Nanobody replacements against a chorismate--pyruvate lyase family protein

The target, from Catenovulum sediminis (possibly one domain of the full protein): MTFPVGDSANWQPKIDAPEIVLDWLLDPASLTAKLKSMYCNFSVQVLGQCWLTDHNKITNSVFSCSEYLVREVLLICNQQAMVYAHTCIPKTSLTQENLFLTELGTQPLGEALFARPDMRRTNIELAIIPDTSRIYKFASQLSSEGNLQSKQLYGRRSIFELNQSPLSVAEIFLPTSPLYNR

The starting nanobody: QVQLVESGGGLVQAGGSLRLSCAASGRDFSNDVMAWFRQAPGKEREFVAAVLGGDLTVYADSVKGRFTISRDNAKNTVFLQMNSLKPEDTAVYYCAAVRNFYRIRDREEYDYWGQGTQVTVSS

Backbone model:
């Protein structure tokens, strides 16, 4: 699978999903903090972080801009990939105060965002991830079982603002995530 | 094959100016981060400046206000205008490029490097 994988999904204000799934998707707290509280070992694997100058593609149609920074990571807990995260940052949001976003390395973006007093989550959308999508195919390639066609995958996409500068974070819960165990 | 070739180095008096150029070839670099690093004798290679996209720039604190990075994507060329030069700016200057990076200031992130051009600032 070539980078970027993308965040293309049918993002909606509501989806039909089990209550346990909705509790995870709509939790307003830092997902990073939640995972760290549940697992002994947490790390970030950066799949890619690059500048894109073409906005009519498989990544983020939320913003009306021609240039953006894309960051894709896996959130790894106890050596298992739990979440695929896709961050899209418009060029206009990379102000001097926000240039730290080019310096994250393997620091979880959630830690950086939730540490900012000027951060707000202004929108959240949910999706059932189609088994024909790039995201689902990527998730299948990560699975040691190989075949995911009988399983529903879910995701959320948040719009965050840092001092009125927006960015999006899509988080797709991979099959090993605890929201699928119940 | 990807190549980065620096030019424009030389000897200059303190307070003077130099303009470095980096010609990139082998593919389109318009989506790459292009950067300048420098290495003084006995020191590790350190970040100087980077440009993302057309005109988003990042500078080391030691050069802010004196140095200006720019790029001409049509010519695959990156420039470093160095004004108000100090003896401490004496170094070999390297052009670098990366498409996928974790930290823009870290030299380990960069995939392609030029051979360097010497800048010597005399007092």
């Amino acid at each position: 699978m070539t980078f970027p994988v993308g965040d293309s999904a049918n993002w909606q204000p509501k989806i039909d999903a089990p209550e346990i799934v909705l509790d995870w998707l709509l939790d307003p707290a830092s997902l990073t903090a939640k995972l760290k509280s549940m697992y002994c070992n947490f790390s970030v694997q950066v799949l890619g972080q690059c500048w894109l100058t073409d906005h009519n593609k498989i990544t983020n149609s939320v913003f009306s801009c021609s240039e953006y920074l894309v960051r894709e990571v896996l959130l790894i807990c106890n050596q298992q990939a739990m979440v695929y995260a896709h961050t899209c940052i418009p060029k206009t949001s990379l102000t001097q105060e926000n240039l730290f976003l080019t310096e994250l390395g393997t620091q979880p973006l959630g830690e950086a965002l939730f540490a900012r007093p000027d951060m707000r989550r202004t929108n959240i959308e949910l999706a059932i991830i189609p088994d024909t999508s790039r995201i689902y195919k990527f998730a299948s390639q990560l699975s040691s079982e190989g075949n995911l066609q009988s399983k529903q995958l879910y995701g959320r996409r948040s719009i965050f603002e840092l001092n009125q500068s927006p960015l999006s974070v899509a988080e797709i819960f991979l099959p090993t995530s605890p929201l699928y165990n119940r | 094959q990807v190549q980065l070739v620096e030019s424009g180095g030389g000897l200059v008096q303190a307070g003077g100016s130099l303009r470095l150029s980096c010609a990139a070839s082998g593919r389109d670099f318009s989506n790459d981060v292009m950067a300048w690093f420098r290495q003084a004798p006995g020191k590790e290679r350190e970040f100087v400046a980077a440009v993302l996209g057309g005109d988003l720039t990042v500078y080391a604190d030691s050069v802010k206000g004196r140095f200006t990075i720019s790029r001409d994507n049509a010519k695959n060329t990156v420039f470093l205008q160095m004004n108000s030069l100090k003896p401490e700016d004496t170094a070999v200057y390297y052009c670098a490029a990366v498409r996928n990076f974790y930290r823009i200031r870290d030299r380990e992130e960069y995939d392609y490097w030029g051979q360097g051009t010497q800048v010597t600032v005399s007092s």

The nanobody's CDR3 lies along target strand residues V46, Q49 and L69, helix residues T102 and E103, and G105 in the loop that follows. CDR2 meets the target's W51, K91, L94 and L99, while CDR1 reaches its T53. Residues are numbered sequentially along each chain, without an antibody numbering scheme.

Every structure and binding change here is a computer prediction, and none is a measurement. Each round makes one replacement in the working design, the best nanobody up to that point, and is compared with it.

1. Q: What happens with G53Y, in the nanobody's CDR2? A: It is predicted to diminish binding greatly. The glycine only grazes target W51 and E67, and with tyrosine there is no reliable model of the complex. A lightly touching glycine need not mark an empty pocket: there may be no room for a ring.

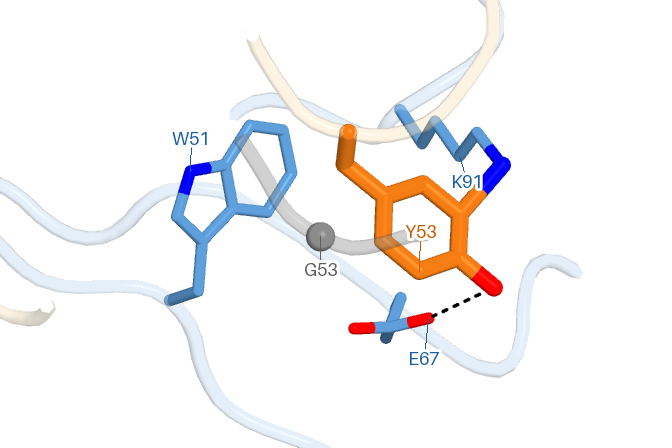
G53Y beside target W51, E67 and K91, with the old side chain in gray, the new one in orange and target residues in blue. Throughout, dashed lines are the polar contacts of just the one model drawn; the text goes by what most predictions agree on, which may be fewer bonds.

2. Q: How does F101Y fare in CDR3? A: The replacement is predicted to diminish binding. F101 pairs its backbone with that of target Q49 and rests against Q49, L69 and T102. The tyrosine variant cannot be placed with confidence, perhaps because its added hydroxyl is awkward in this partly nonpolar spot.

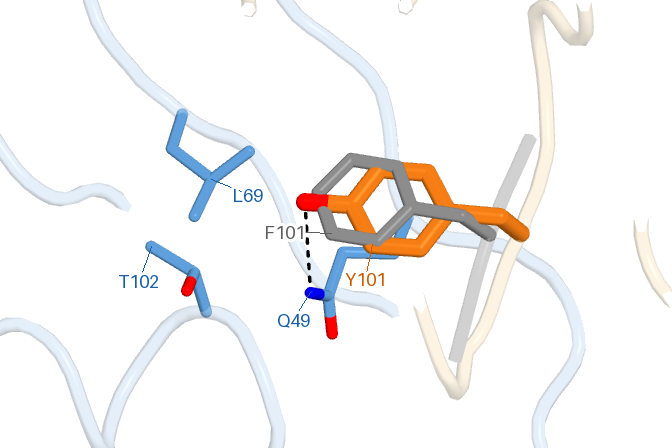
F101Y with target Q49, L69 and T102.

3. Q: And N31P, over in CDR1? A: This is predicted to diminish binding. N31 makes a hydrogen bond to target T53, while the proline variant's position is uncertain. Proline has no polar side chain and restricts the backbone, so it may distort the loop.

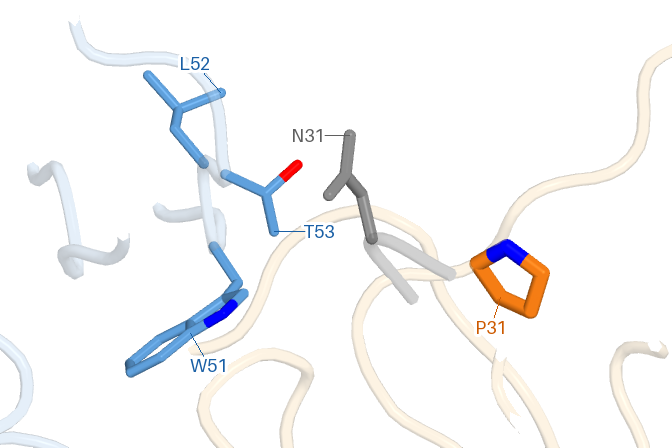
N31P overlaid on the working design's pose, near target W51, L52 and T53.

4. Q: What does D55Q do in CDR2? A: It is predicted to diminish binding sharply. D55 forms a salt bridge with target K91, and the glutamine variant finds no dependable binding mode. Glutamine is polar but neutral, which suggests that the negative charge matters here.

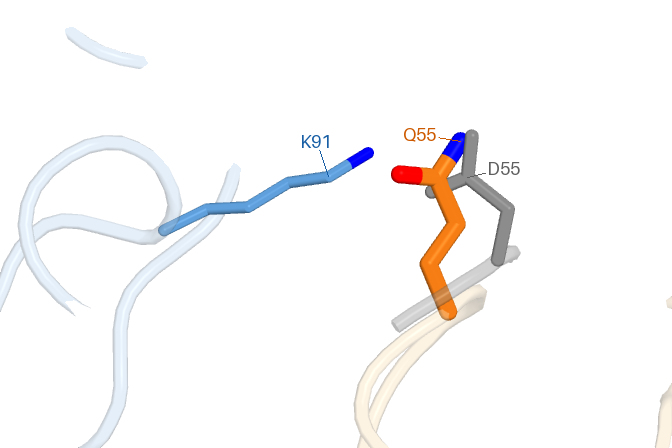
D55Q and target K91.

5. Q: What follows from I104H in CDR3? A: Binding is predicted to diminish greatly. I104 holds target T102 in two ways, through a backbone-to-backbone hydrogen bond and through packing. No trustworthy complex emerges with histidine, whose flat, polar ring is probably a poor substitute for a branched hydrocarbon against this helix.

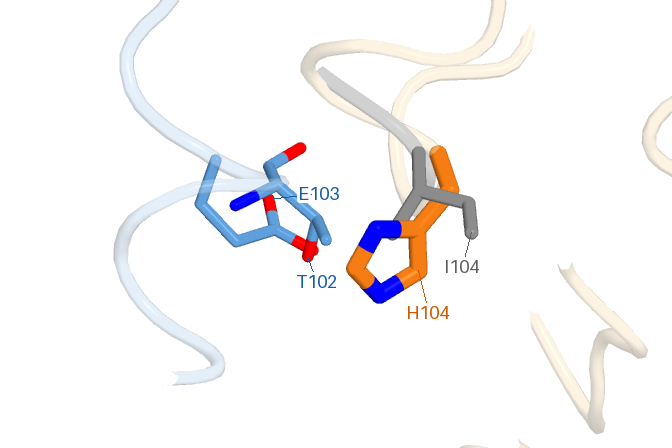
I104H overlaid on the working design's pose, with target T102 and E103.

6. Q: How about N100T, also in CDR3? A: Threonine is predicted to diminish binding. N100 only brushes target strand residues G48, Q49 and C50, yet replacing it leaves the docking uncertain. Threonine branches right beside the backbone, which may crowd the loop where it approaches the strand.

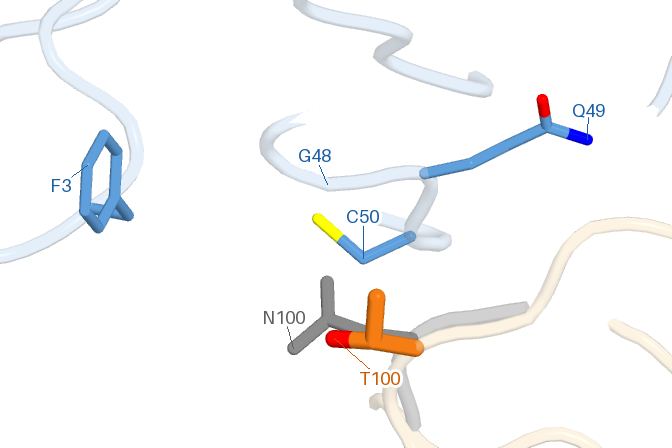
N100T among target F3, G48, Q49 and C50.

7. Q: What is the effect of V58L in CDR2? A: Predicted binding is essentially unchanged. Valine and leucine both lie against target L99, so this hydrophobic contact seems to accept either size. The working design keeps its valine.

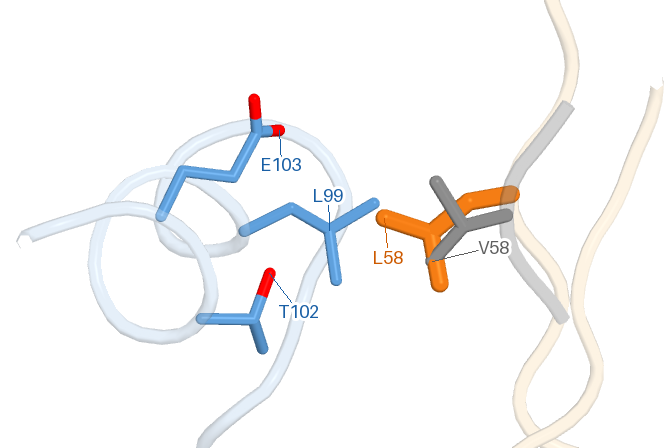
V58L near target L99, T102 and E103.

8. Q: Back in CDR1, what comes of N31F? A: Phenylalanine is predicted to diminish binding. It cannot make the asparagine's side-chain hydrogen bond to target T53, and the variant's placement is unreliable. A large nonpolar ring may simply fit badly beside this target loop.

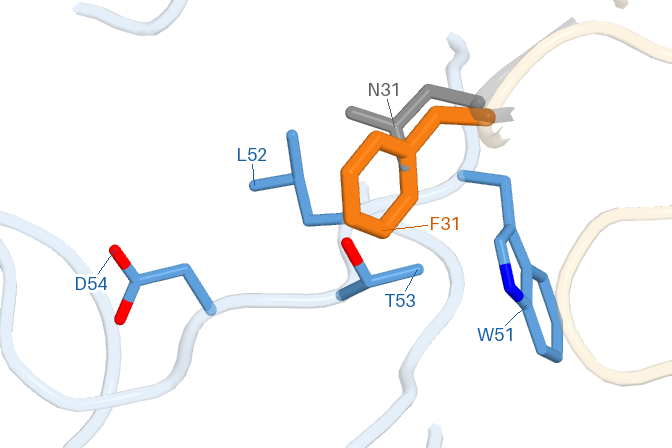
N31F overlaid on the working design's pose, near target W51, L52, T53 and D54.

9. Q: What does G53S do in CDR2? A: It is predicted to diminish binding, though less severely than tyrosine at the same position. The glycine's slight contact with target W51 and E67 again gives way to an unresolved complex. Since even serine costs something, either space is tight or the loop needs a backbone shape that glycine adopts most easily.

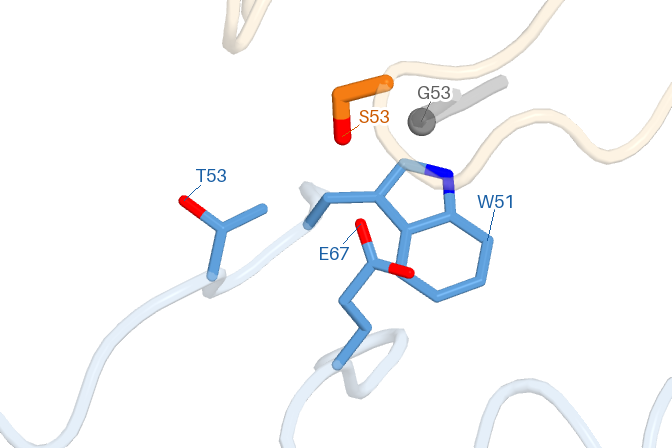
G53S beside target W51, T53 and E67.

10. Q: Where does R105P, in CDR3, lead? A: This replacement is predicted to diminish binding substantially. R105 engages target E103 through a salt bridge, packing and a hydrogen bond from its own backbone. The proline variant has no convincing bound arrangement. Proline lacks both the charge and the backbone NH and also stiffens the loop, so we cannot separate these likely causes.

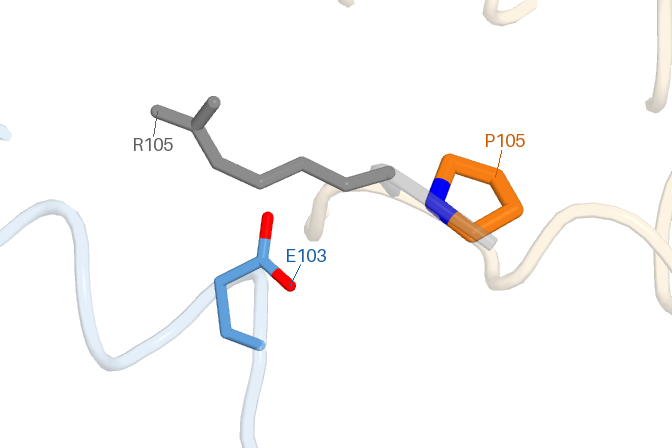
R105P overlaid on the working design's pose, with target E103.

11. Q: What about F101H in CDR3? A: Histidine is predicted to diminish binding by a large margin. Phenylalanine fits against target Q49, L69 and T102, whereas this variant cannot be positioned reliably. A ring alone is apparently insufficient, and the smaller, more polar imidazole probably suits L69 poorly.

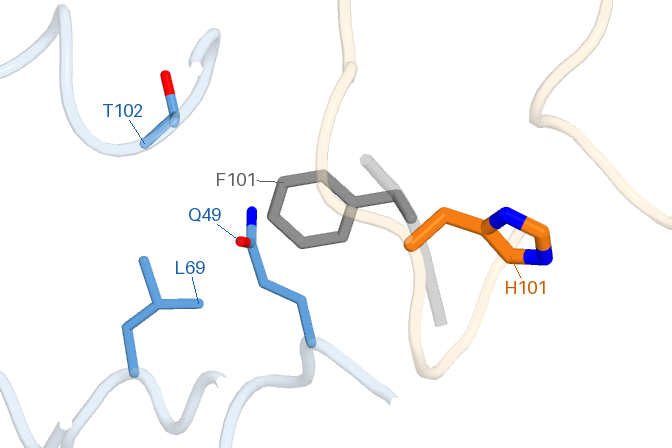
F101H overlaid on the working design's pose, with target Q49, L69 and T102.

12. Q: How does N100V turn out in CDR3? A: It is predicted to diminish binding. The asparagine's light touch on target G48, Q49 and C50 is replaced by an uncertain model. Valine and threonine differ in polarity but both branch next to the backbone, which points to shape as their shared difficulty.

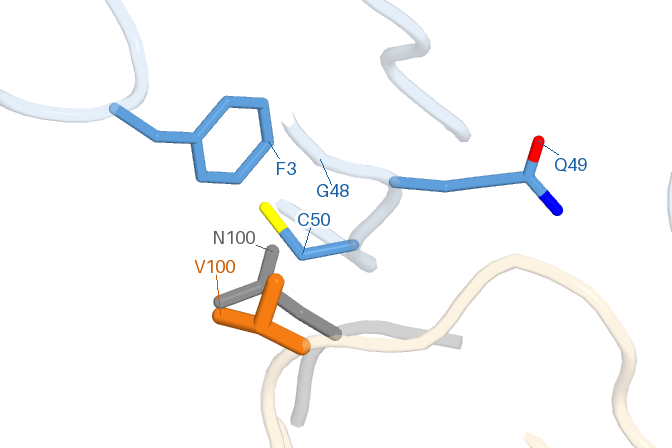
N100V among target F3, G48, Q49 and C50.

13. Q: What happens with G54R in CDR2? A: Arginine is predicted to boost binding greatly. G54 hardly reaches target E67, while R54 makes a hydrogen bond to it through its own backbone. The nanobody's D55 also comes close to E67, pairing two negative charges. The arginine's positive charge may offset that repulsion, though no salt bridge from it appears. G54R joins the working design.

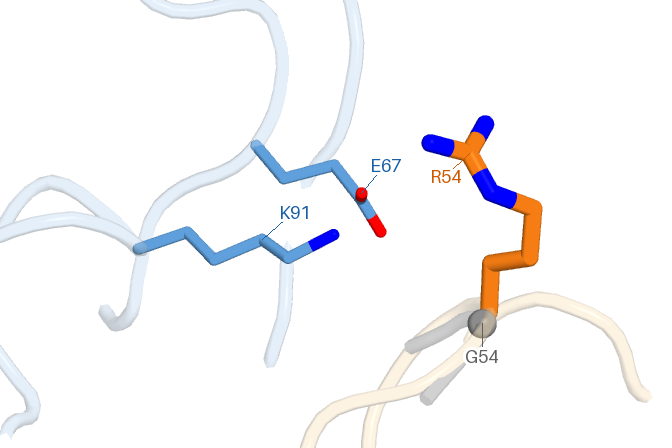
G54R with target E67 and K91.

14. Q: With R54 in place, what does N100H do in CDR3? A: It is predicted to boost binding. In this working design, N100 makes a hydrogen bond to the backbone of target Q49. Histidine keeps that bond and adds packing against target F3, G48 and C50, although the nanobody's Y102 loses a hydrogen bond to the backbone of target V46. The ring plausibly covers more surface without the early branching of threonine or valine, but those were tried before G54R, so the comparison is imperfect. N100H is carried forward.

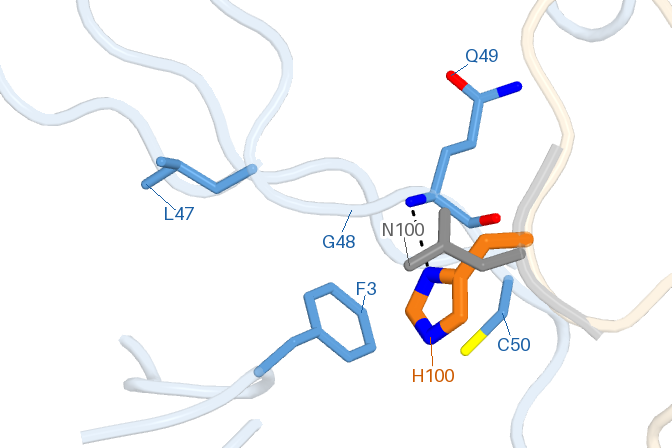
N100H among target F3, L47, G48, Q49 and C50.

15. Q: What comes of Y102K, further along CDR3? A: Lysine is predicted to boost binding by a large margin. Like tyrosine, it lies against target V46 and G105 and pairs its backbone with that of G105, but it gives up the packing on T106. Its long hydrocarbon stem can evidently stand in for part of the ring, yet these contacts do not explain the gain. The working design now carries G54R+N100H+Y102K.

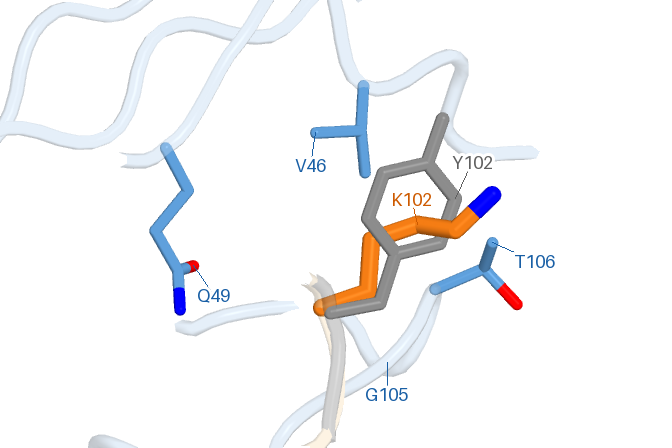
Y102K with target V46, Q49, G105 and T106.

16. Q: How does F101Y fare in this updated CDR3? A: Here it is predicted to diminish binding greatly. Tyrosine keeps the backbone pairing and packing with target Q49 and adds hydrogen bonds to Q49 and the backbone of T102, but loses phenylalanine's packing on L69 and T102. Elsewhere, the nanobody's L52, V58 and R99 lose their packing on target W51, L99 and C50, respectively. Its L56 and I104 gain packing on target L99 and E103, and its R103 gains a hydrogen bond to target T106. The hydroxyl seems to shift the whole fit, at a cost the new bonds do not repay.

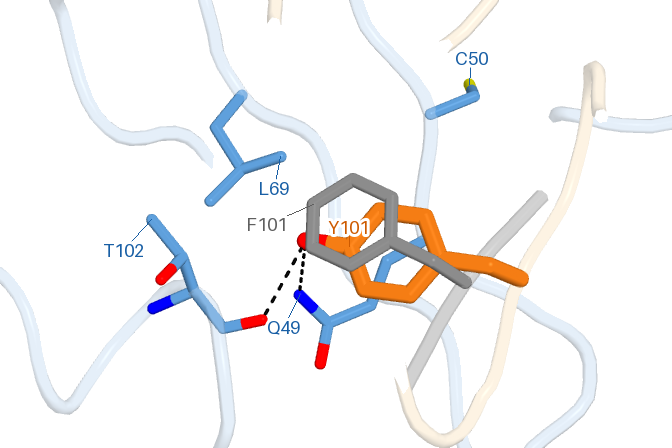
F101Y with target Q49, C50, L69 and T102.

17. Q: What is the effect of N31T in CDR1? A: Binding is predicted to stay about level. N31 packs against target T53 and makes a hydrogen bond to it, while threonine only skims W51 and T53. That bond therefore looks dispensable in this design, and the earlier proline and phenylalanine results may owe more to rigidity and bulk. N31 stays.

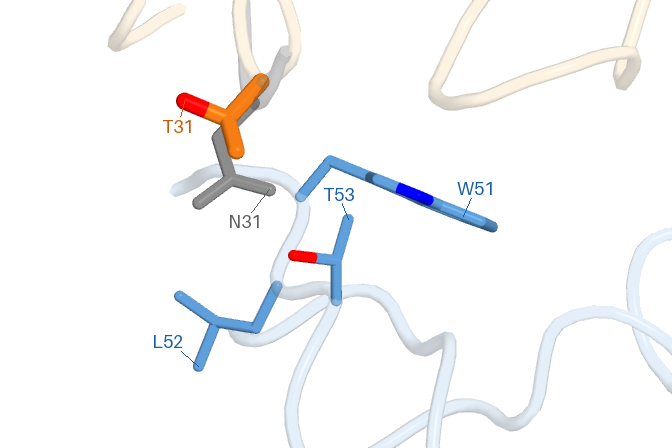
N31T near target W51, L52 and T53.

18. Q: What does F101D do in CDR3? A: Aspartate is predicted to diminish binding sharply. Phenylalanine's backbone pairing with target Q49 and packing on Q49, L69 and T102 give way to a complex that cannot be modelled with confidence. A short, charged side chain probably leaves this surface uncovered and is costly to bury, consistent with the other polar replacements here.

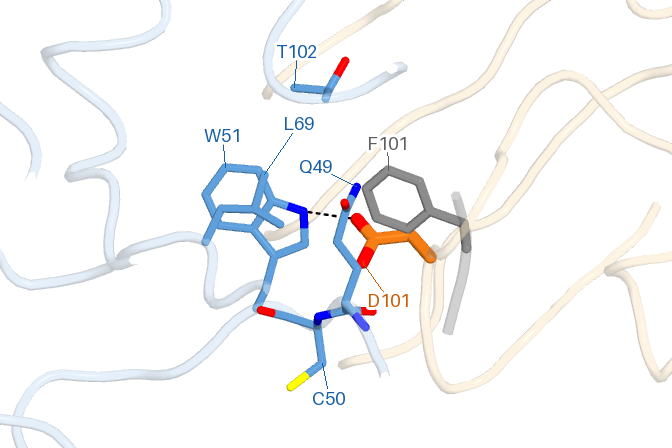
F101D with target Q49, C50, W51, L69 and T102.

The best design overall carries G54R+N100H+Y102K. It is predicted to bind far better than the starting nanobody, and its interface is modelled with confidence.

Its sequence: QVQLVESGGGLVQAGGSLRLSCAASGRDFSNDVMAWFRQAPGKEREFVAAVLGRDLTVYADSVKGRFTISRDNAKNTVFLQMNSLKPEDTAVYYCAAVRHFKRIRDREEYDYWGQGTQVTVSS

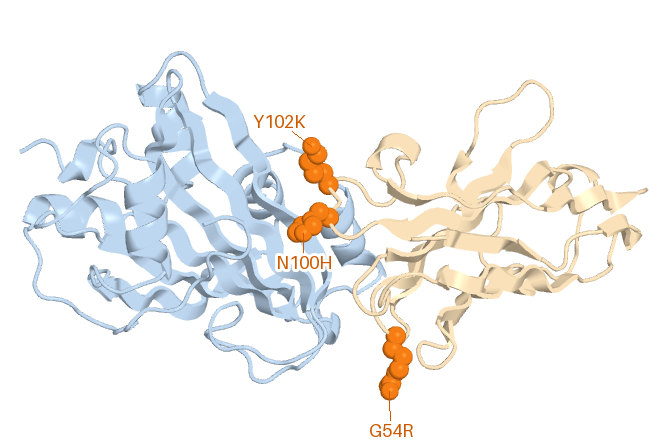
The whole final complex, with the target in pale blue, the nanobody in pale orange and the side chains changed from the start as orange spheres.

So what does this target want from a binder? The predictions favor a CDR3 whose positions 101, 102 and 104 pair backbone to backbone with target Q49, G105 and T102. They favor phenylalanine at 101 against target L69, isoleucine at 104 against T102, and arginine at 105 opposite E103. Histidine suits position 100, where it covers target F3, G48 and C50, and lysine is preferred to tyrosine at 102, for reasons that remain unclear.

In CDR2, the predictions favor glycine at 53, arginine at 54 beside target E67, and a negative charge at 55 for target K91. Either valine or leucine serves at 58 against target L99. The nanobody's L52 and L56 supply hydrophobic contact with target W51, though neither was varied. In CDR1, a small polar residue, asparagine or threonine, is enough at 31.

The predictions argue against polar or charged side chains at 101, even a single added hydroxyl, and against threonine or valine at 100. They also disfavor histidine at 104, proline at 31 or 105, a bulky ring at 31, adding a side chain at 53, and removing the charge at 55.